# Nanobody substitutions against a bacterial DUF3630 family protein

The edge of a β-strand poses a double chemical problem: its backbone needs precisely aligned hydrogen-bond partners, while the side chains around it mix oily and charged surfaces. Here a nanobody (VHH) faces such a site on a bacterial DUF3630 family protein. All structures and outcomes below are computed predictions, not laboratory measurements.

Target sequence: MSGLKNILFSDKPGKPLEVDICAVPGWDGFDKLIQFLKNEYSVEIINCIDGPDARRWTLKAEGQEFELRHEDPYGNSLVAPTSASESIVRKIALDLEKRLAHLR

Starting nanobody: QVQLQESGGGLVQPGGSLRLSCAASGSVSSDDSMGWYRQTPGNQRELVATIIRGVIIEYADSLKGRFTISRENAENTVYLQMNSLKPEDTAIYYCKYEKENQYGAPVQYWGQGTQVTVSS

Structure prediction before any mutation:
Amino acid sequence: MSGLKNILFSDKPGKPLEVDICAVPGWDGFDKLIQFLKNEYSVEIINCIDGPDARRWTLKAEGQEFELRHEDPYGNSLVAPTSASESIVRKIALDLEKRLAHLR
Amino acid sequence: QVQLQESGGGLVQPGGSLRLSCAASGSVSSDDSMGWYRQTPGNQRELVATIIRGVIIEYADSLKGRFTISRENAENTVYLQMNSLKPEDTAIYYCKYEKENQYGAPVQYWGQGTQVTVSS
């Protein structure tokens, strides 16, 4: 069923890997994603930037930094700002997709 | 969570004055840090003035003597008094609120910004 994606990958040449967590939207969804990341991946929270309609938090897991972002009206996303962090972001994104599929 | 309401920007002639204000609400404390930054198109935001942890005041070196930051007692409102304004002070001025979040990490909250234009 093509209309109900939980996770959407944007893996374009020349751009950072970005993964939209479509099933977990909103500001409250961002907080839930942070709790998940702390509980399951023991992420270290390095820095947090919150604006009126956006959030950008820098996280570290398995020796690599990556970001959880929120942008109104688009929602929440994981971003690998370098190629070195792509594997941890893909790992987390696939884990989330698997878990979210079981909730349906 | 912290919400910021900025005001006081506008158009002013060289040599004039403006007073910016930023009211913080939500999970706020007088021991948190508040300050002002500014940004012109294509450039990074730069420090203007900040009150760090409620006690230490810092200014950008180039702005000392013309700009004064202050904080209203018992309120989470910070002011920037800007005197002797010059065309190079034209920018979007942003309020920043900084605290430690529930995870022990630094968190910065930013306002929408207020435009200050200094022109003849």

Numbering runs sequentially along each chain, without an antibody scheme. In the starting model, the binder's CDR3 loop lies along the target strand: binder Pro106, Gln108 and framework Trp110 pair through their backbones with the stretch from target Cys48 to Asp50. Every substitution is in the binder, and each variant is compared with the baseline, the best design so far.

## Gln102→Asn/Ala105→Tyr

What happens when CDR3 takes a shorter amide and a large aromatic ring?

Result: Predicted binding is reduced. Gln102 has no steady partner, while Ala105 rests against target Ile45. The variant cannot be placed confidently. Tyrosine may crowd the space that suits a methyl group, but neither substitution is isolated.

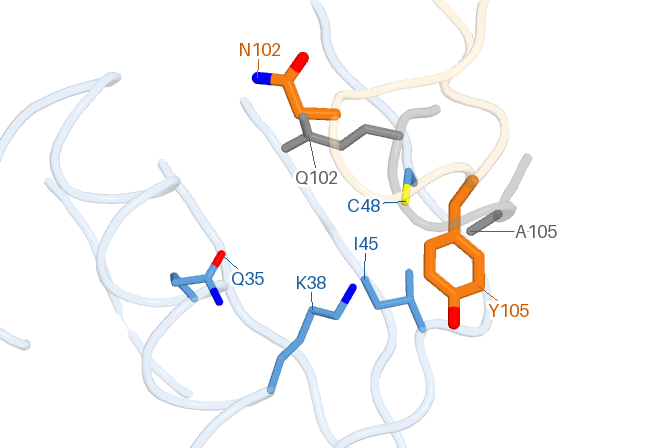
Ala105→Tyr/Gln102→Asn, with old side chains in gray, new ones in orange, and target Gln35, Lys38, Ile45 and Cys48 in blue. Here and below, any dashes link polar atoms that lie close in one sampled model; some don't hold up in repeat predictions, and the text doesn't count them.

## Asn101→Asp/Tyr103→Phe

How does CDR3 respond to gaining a charge and losing a hydroxyl?

Result: The variant ranks worse, and its pose is uncertain. Asn101 grazes target Cys48 and Trp57. Tyr103 lies against target Ile34, Lys38, Ile45 and Trp57 and hydrogen-bonds to Gln35. Phenylalanine lacks a hydroxyl for such bonding, although the new aspartate could equally be responsible.

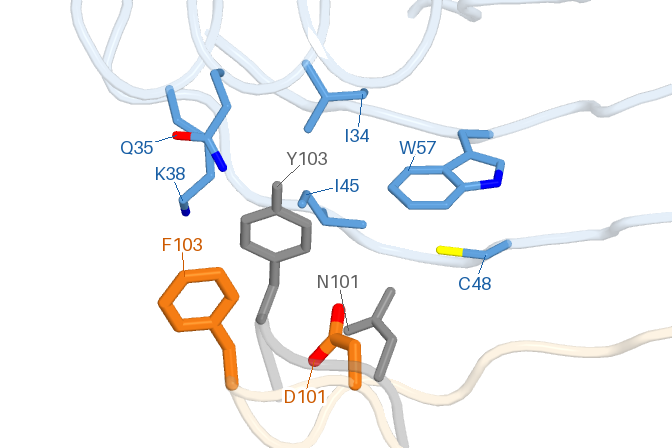
Tyr103→Phe/Asn101→Asp overlaid on the baseline pose, near target Gln35, Lys38, Ile45, Cys48 and Trp57.

## Tyr103→Ser/Tyr109→Leu

What if both of these CDR3 tyrosines lose their rings?

Result: The pair is predicted to impair binding, and no reliable arrangement emerges. Serine is probably too small to cover the patch under Tyr103, and leucine replaces the flat ring lying against target Asp50. Either loss could matter.

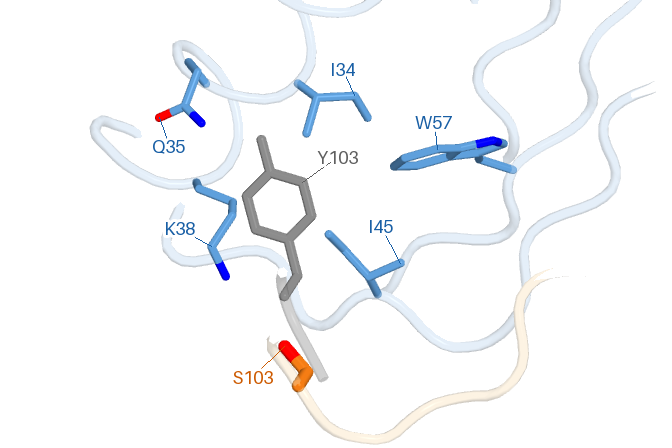
Tyr103→Ser on the baseline pose, with target Ile34, Gln35, Lys38, Ile45 and Trp57.

## Pro106→Ile

How does isoleucine compare with the CDR3 proline?

Result: It ranks worse. Pro106 shares a backbone hydrogen bond with target Cys48, whereas the variant has no dependable pose. Proline's ring restricts backbone rotation and may hold this segment ready for pairing.

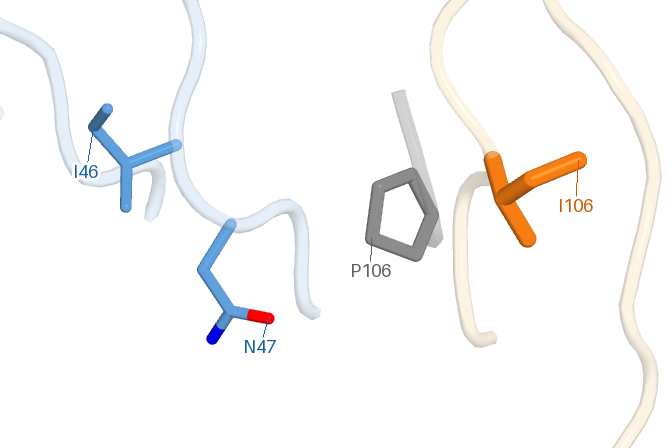
Pro106→Ile beside target Ile46 and Asn47.

## Asn101→Phe/Ala105→Glu

What do an aromatic ring and an acid do at these CDR3 positions?

Result: Together they reduce predicted binding, leaving the complex poorly defined. Phenylalanine adds bulk where Asn101 only brushes the target, and glutamate puts charge where Ala105 meets the oily target Ile45. Both are plausible mismatches.

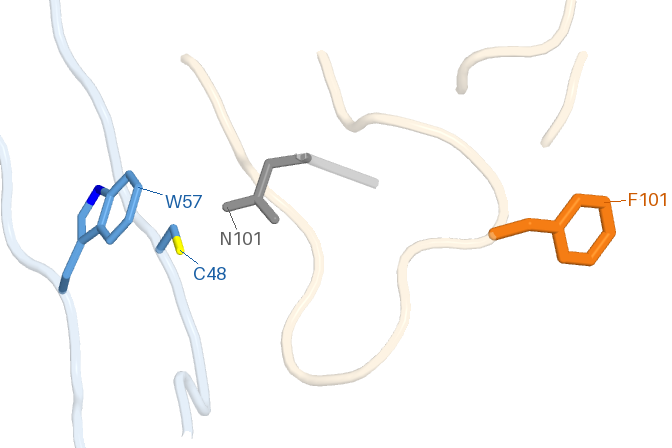
Asn101→Phe superimposed on the baseline pose, near target Cys48 and Trp57.

## Arg53→Gly/Gln102→Glu

What follows from removing a positive charge in CDR2 and adding a negative one in CDR3?

Result: Predicted binding is improved, and both substitutions enter the baseline. Neither position touches the target steadily before or after, so contacts do not explain the gain or show which substitution provides it.

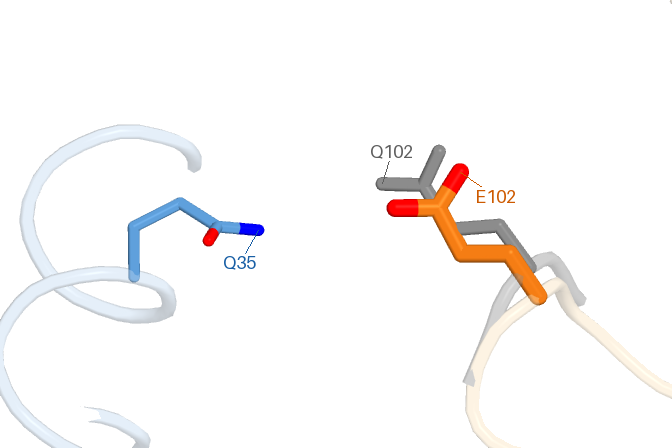
Gln102→Glu with target Gln35.

## Val107→Ser

How does a small polar side chain fare in place of this CDR3 valine?

Result: Serine ranks better and is carried forward. Valine sits against target Cys48, while serine only skims it, so added packing is not the explanation. A polar group may be more comfortable near the acidic target Asp50.

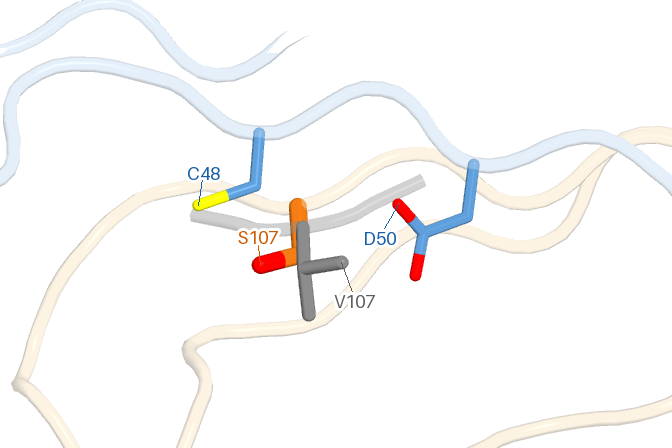
Val107→Ser beside target Cys48 and Asp50.

## Tyr103→Asp/Tyr109→Asp

What if aspartate replaces both tyrosines?

Result: Predicted binding is sharply reduced, with no trustworthy pose. In this baseline, Tyr103 covers target Lys38, Ile45 and Trp57, and Tyr109 leans on target Asp50. Short carboxylates are probably poor replacements for those broad rings.

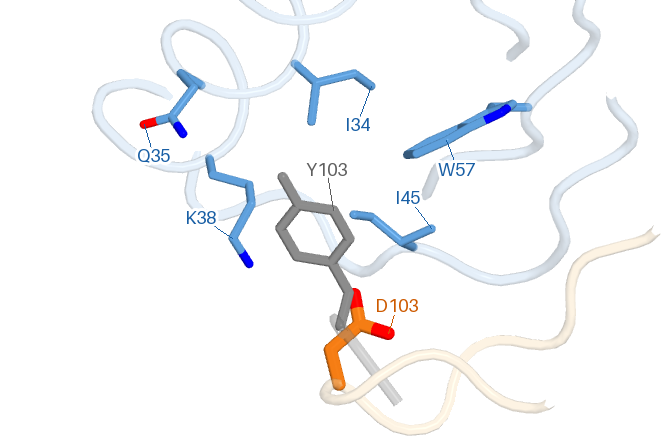
Tyr103→Asp laid onto the baseline pose, among target Ile34, Gln35, Lys38, Ile45 and Trp57.

## Tyr109→Asp

What does aspartate at position 109 do alone?

Result: This variant also ranks far worse, even with Tyr103 intact, and its placement is uncertain. The ring that meets target Asp50 becomes another acid, so lost packing and charge repulsion are both likely causes.

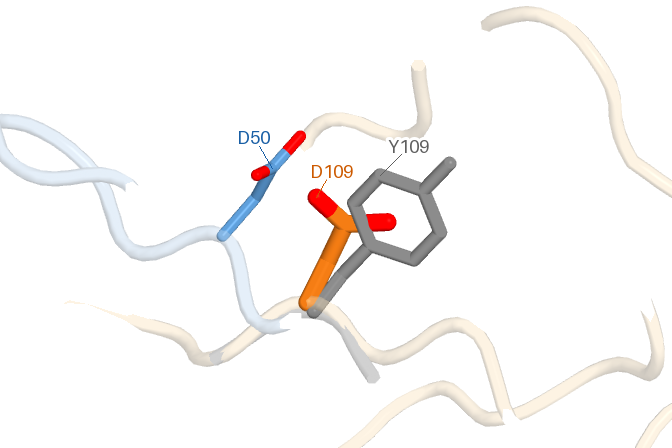
Tyr109→Asp on the baseline pose, next to target Asp50.

## Asn101→Asp

How does exchanging amide for acid at position 101 fare by itself?

Result: It is predicted to be severely damaging, and the model settles on no clear pose. Asn101's faint contacts with target Cys48 and Trp57 hardly explain so large an effect. Because the shape changes little, the new charge or the lost hydrogen-bond donor may be responsible.

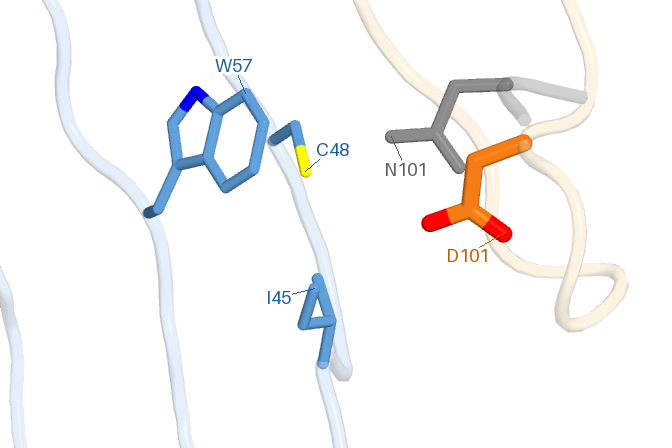
Asn101→Asp overlaid on the baseline pose, with target Ile45, Cys48 and Trp57.

## Asn101→Val

And what about an uncharged, branched side chain there?

Result: Valine ranks far worse, again without a reliable pose. Charge therefore cannot explain both outcomes. Aspartate and valine each lack the amide, which may help shape the loop beside target Cys48 and Trp57.

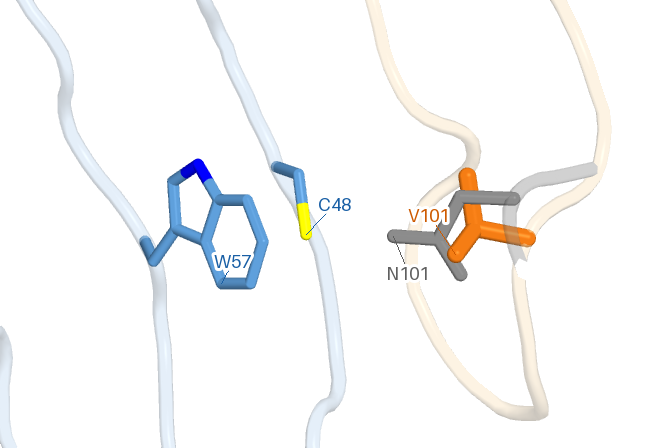
Asn101→Val on the baseline pose, near target Cys48 and Trp57.

## Tyr103→Val

How does a compact hydrophobic residue compare with tyrosine at position 103?

Result: Predicted binding is greatly reduced, and the binder's position becomes uncertain. Valine probably cannot span target Lys38, Ile45 and Trp57 as tyrosine does, and it has no hydroxyl. Hydrophobicity alone seems insufficient.

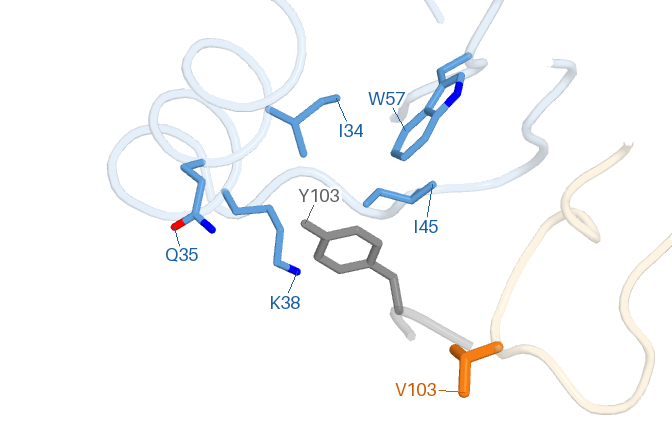
Tyr103→Val superimposed on the baseline pose, with target Ile34, Gln35, Lys38, Ile45 and Trp57.

## Pro106→Leu

What happens when leucine takes the proline's place?

Result: The substitution is predicted to impair binding strongly. Leu106 keeps the backbone hydrogen bond to target Cys48, so that contact does not explain the drop. As with isoleucine, the loss of proline's rigidity is a possible cause.

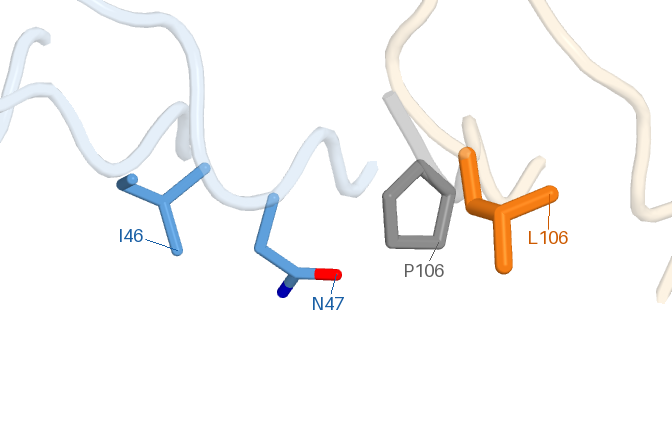
Pro106→Leu beside target Ile46 and Asn47.

## Ser33→Asp/Ser107→His

What comes of an acid in CDR1 together with a histidine in CDR3?

Result: The pair is predicted to be advantageous and joins the baseline. Where Ser107 merely brushes target Cys48, His107 nestles against target Cys48, Asp50 and Trp57 and hydrogen-bonds to Asp50. A flat, polar ring plausibly suits this mixed surface. Position 33 has no steady contact in either form, but a contribution from it cannot be excluded.

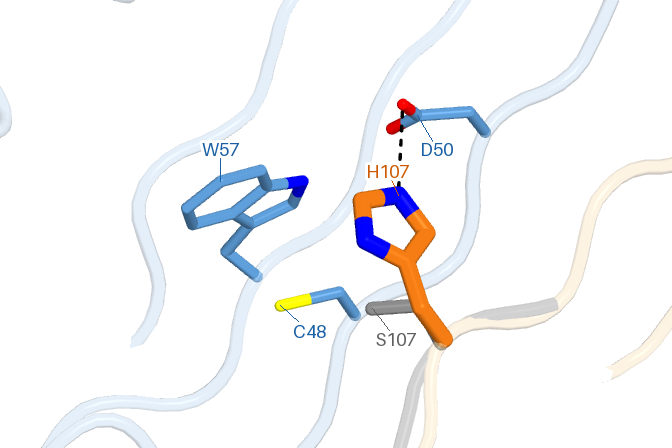
Ser107→His with target Cys48, Asp50 and Trp57.

## Pro106→Leu/His107→Val

How do leucine and valine fare side by side in CDR3?

Result: The variant ranks far worse and has no convincing pose. It gives up the proline, which now also rests on target Asn47, and the histidine that bonds to target Asp50. Leucine at 106 is already unfavorable alone, so valine's share is unknown.

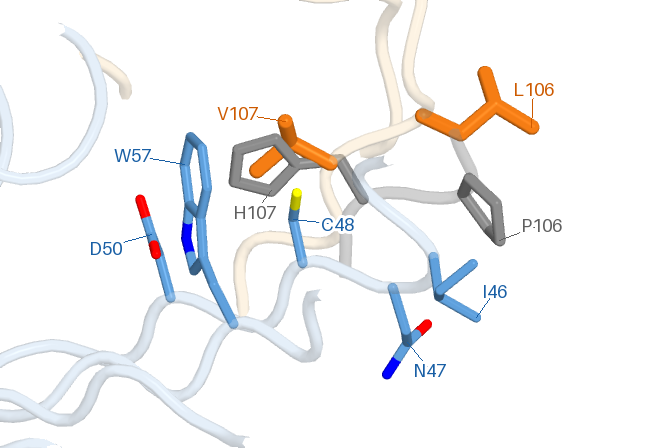
His107→Val/Pro106→Leu near target Ile46, Asn47, Cys48, Asp50 and Trp57.

## His107→Lys/Gln108→Phe

What if this stretch carries a positive charge followed by an aromatic ring?

Result: Predicted binding is much reduced. Gln108 pairs with the backbone of target Cys48 and Asp50 and lies against Ile49. Lysine might seem a match for that aspartate, and phenylalanine for that isoleucine, yet the complex cannot be modelled confidently. Losing the histidine ring or adding bulk at 108 could be the cause.

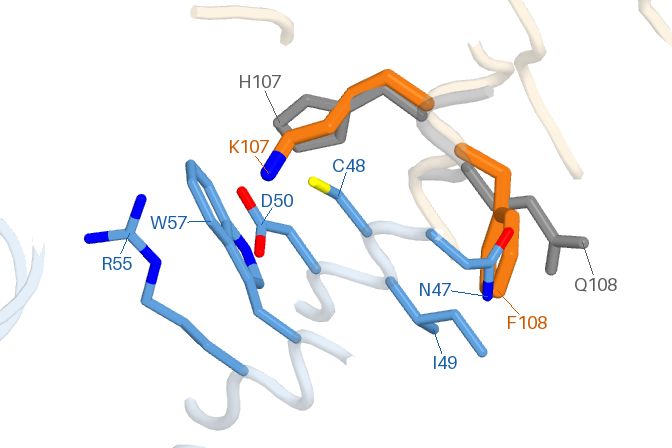
Gln108→Phe/His107→Lys on the baseline pose, with target Cys48, Ile49, Asp50, Arg55 and Trp57.

## Ala105→Gly

What does removing a single methyl group from CDR3 do?

Result: Glycine ranks worse. Alanine's packing against target Ile45 gives way to a glancing touch on Ile46. Binder Tyr103 also loses its packing against target Lys38 and Trp57, as does binder His107 against target Asp50.

New polar contacts appear: binder Asn101 and Tyr103 hydrogen-bond to the backbones of target Ile45 and Val43, respectively, and binder Glu102 forms a salt bridge with target Lys38. A more flexible loop seems to rearrange, with the new bonds failing to repay the lost packing.

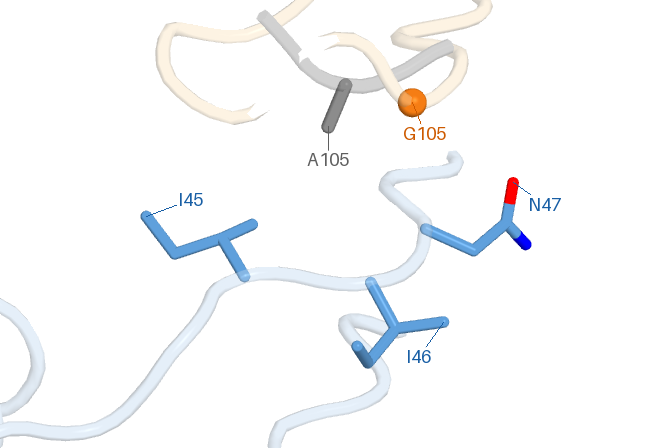
Ala105→Gly beside target Ile45, Ile46 and Asn47.

## Pro106→Val/Gln108→Glu

How does the loop fare with valine and glutamate flanking His107?

Result: Predicted binding is reduced. The backbone bonds to target Cys48 and Asp50 persist, and Glu108 still lies against target Ile49, but Val106 lacks proline's contact with target Asn47. This fits a preference for proline, although the added charge may also count.

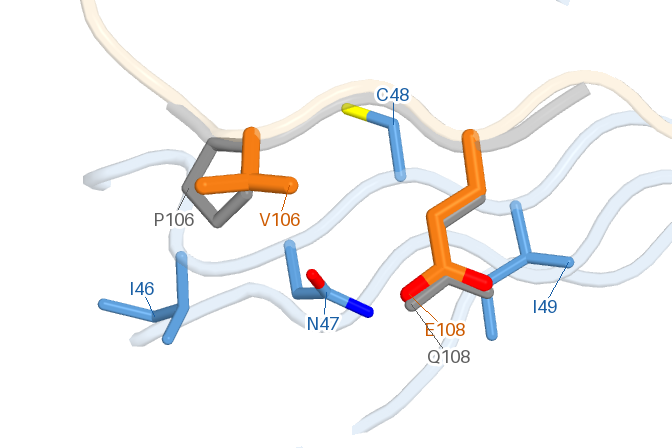
Gln108→Glu/Pro106→Val along target Ile46, Asn47, Cys48 and Ile49.

## The final design: Ser33→Asp/Arg53→Gly/Gln102→Glu/Val107→His

The best design carries these four substitutions, reaching histidine at 107 by way of serine. It ranks far better than the start, and its interface is predicted with confidence.

Final sequence: QVQLQESGGGLVQPGGSLRLSCAASGSVSSDDDMGWYRQTPGNQRELVATIIGGVIIEYADSLKGRFTISRENAENTVYLQMNSLKPEDTAIYYCKYEKENEYGAPHQYWGQGTQVTVSS

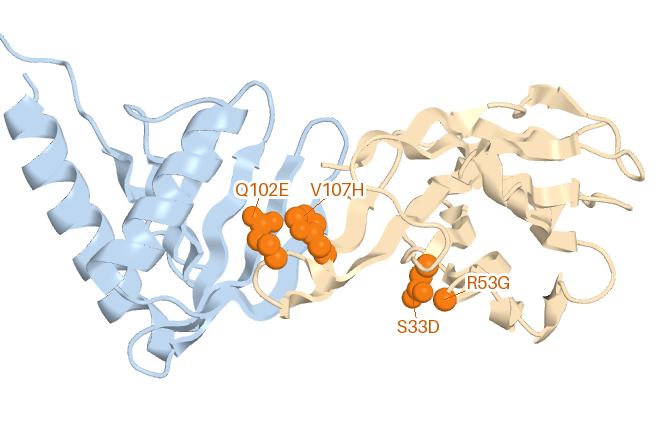
The final complex, with the target in pale blue, the binder in pale orange and side chains that differ from the start as orange spheres.

## What this target wants from a binder

The predictions favor a binder that pairs its backbone with target Cys48 and Asp50 through positions 106, 108 and 110. Proline is preferred at 106, probably for its rigidity. Glutamine stays at 108 against target Ile49, though its replacements are never tested alone. At 107, serine outranks valine, and the best design has histidine, which combines ring packing with a hydrogen bond to target Asp50.

Around this core, the models favor tyrosine at 103, reaching target Gln35, Lys38, Ile45 and Trp57, a small alanine at 105 against target Ile45, and tyrosine at 109 against target Asp50. Framework Gln112 extends the interface to target Pro52. Asparagine is favored at 101 despite its light contact. Binder Asp33, Gly53 and Glu102 accompany predicted gains, but their separate roles are unresolved.

The predictions argue against shrinking either tyrosine, placing aspartate at 101 or 109, exchanging the amide at 101 for a hydrophobic group, replacing Pro106 with a branched aliphatic residue, and trimming Ala105 to glycine.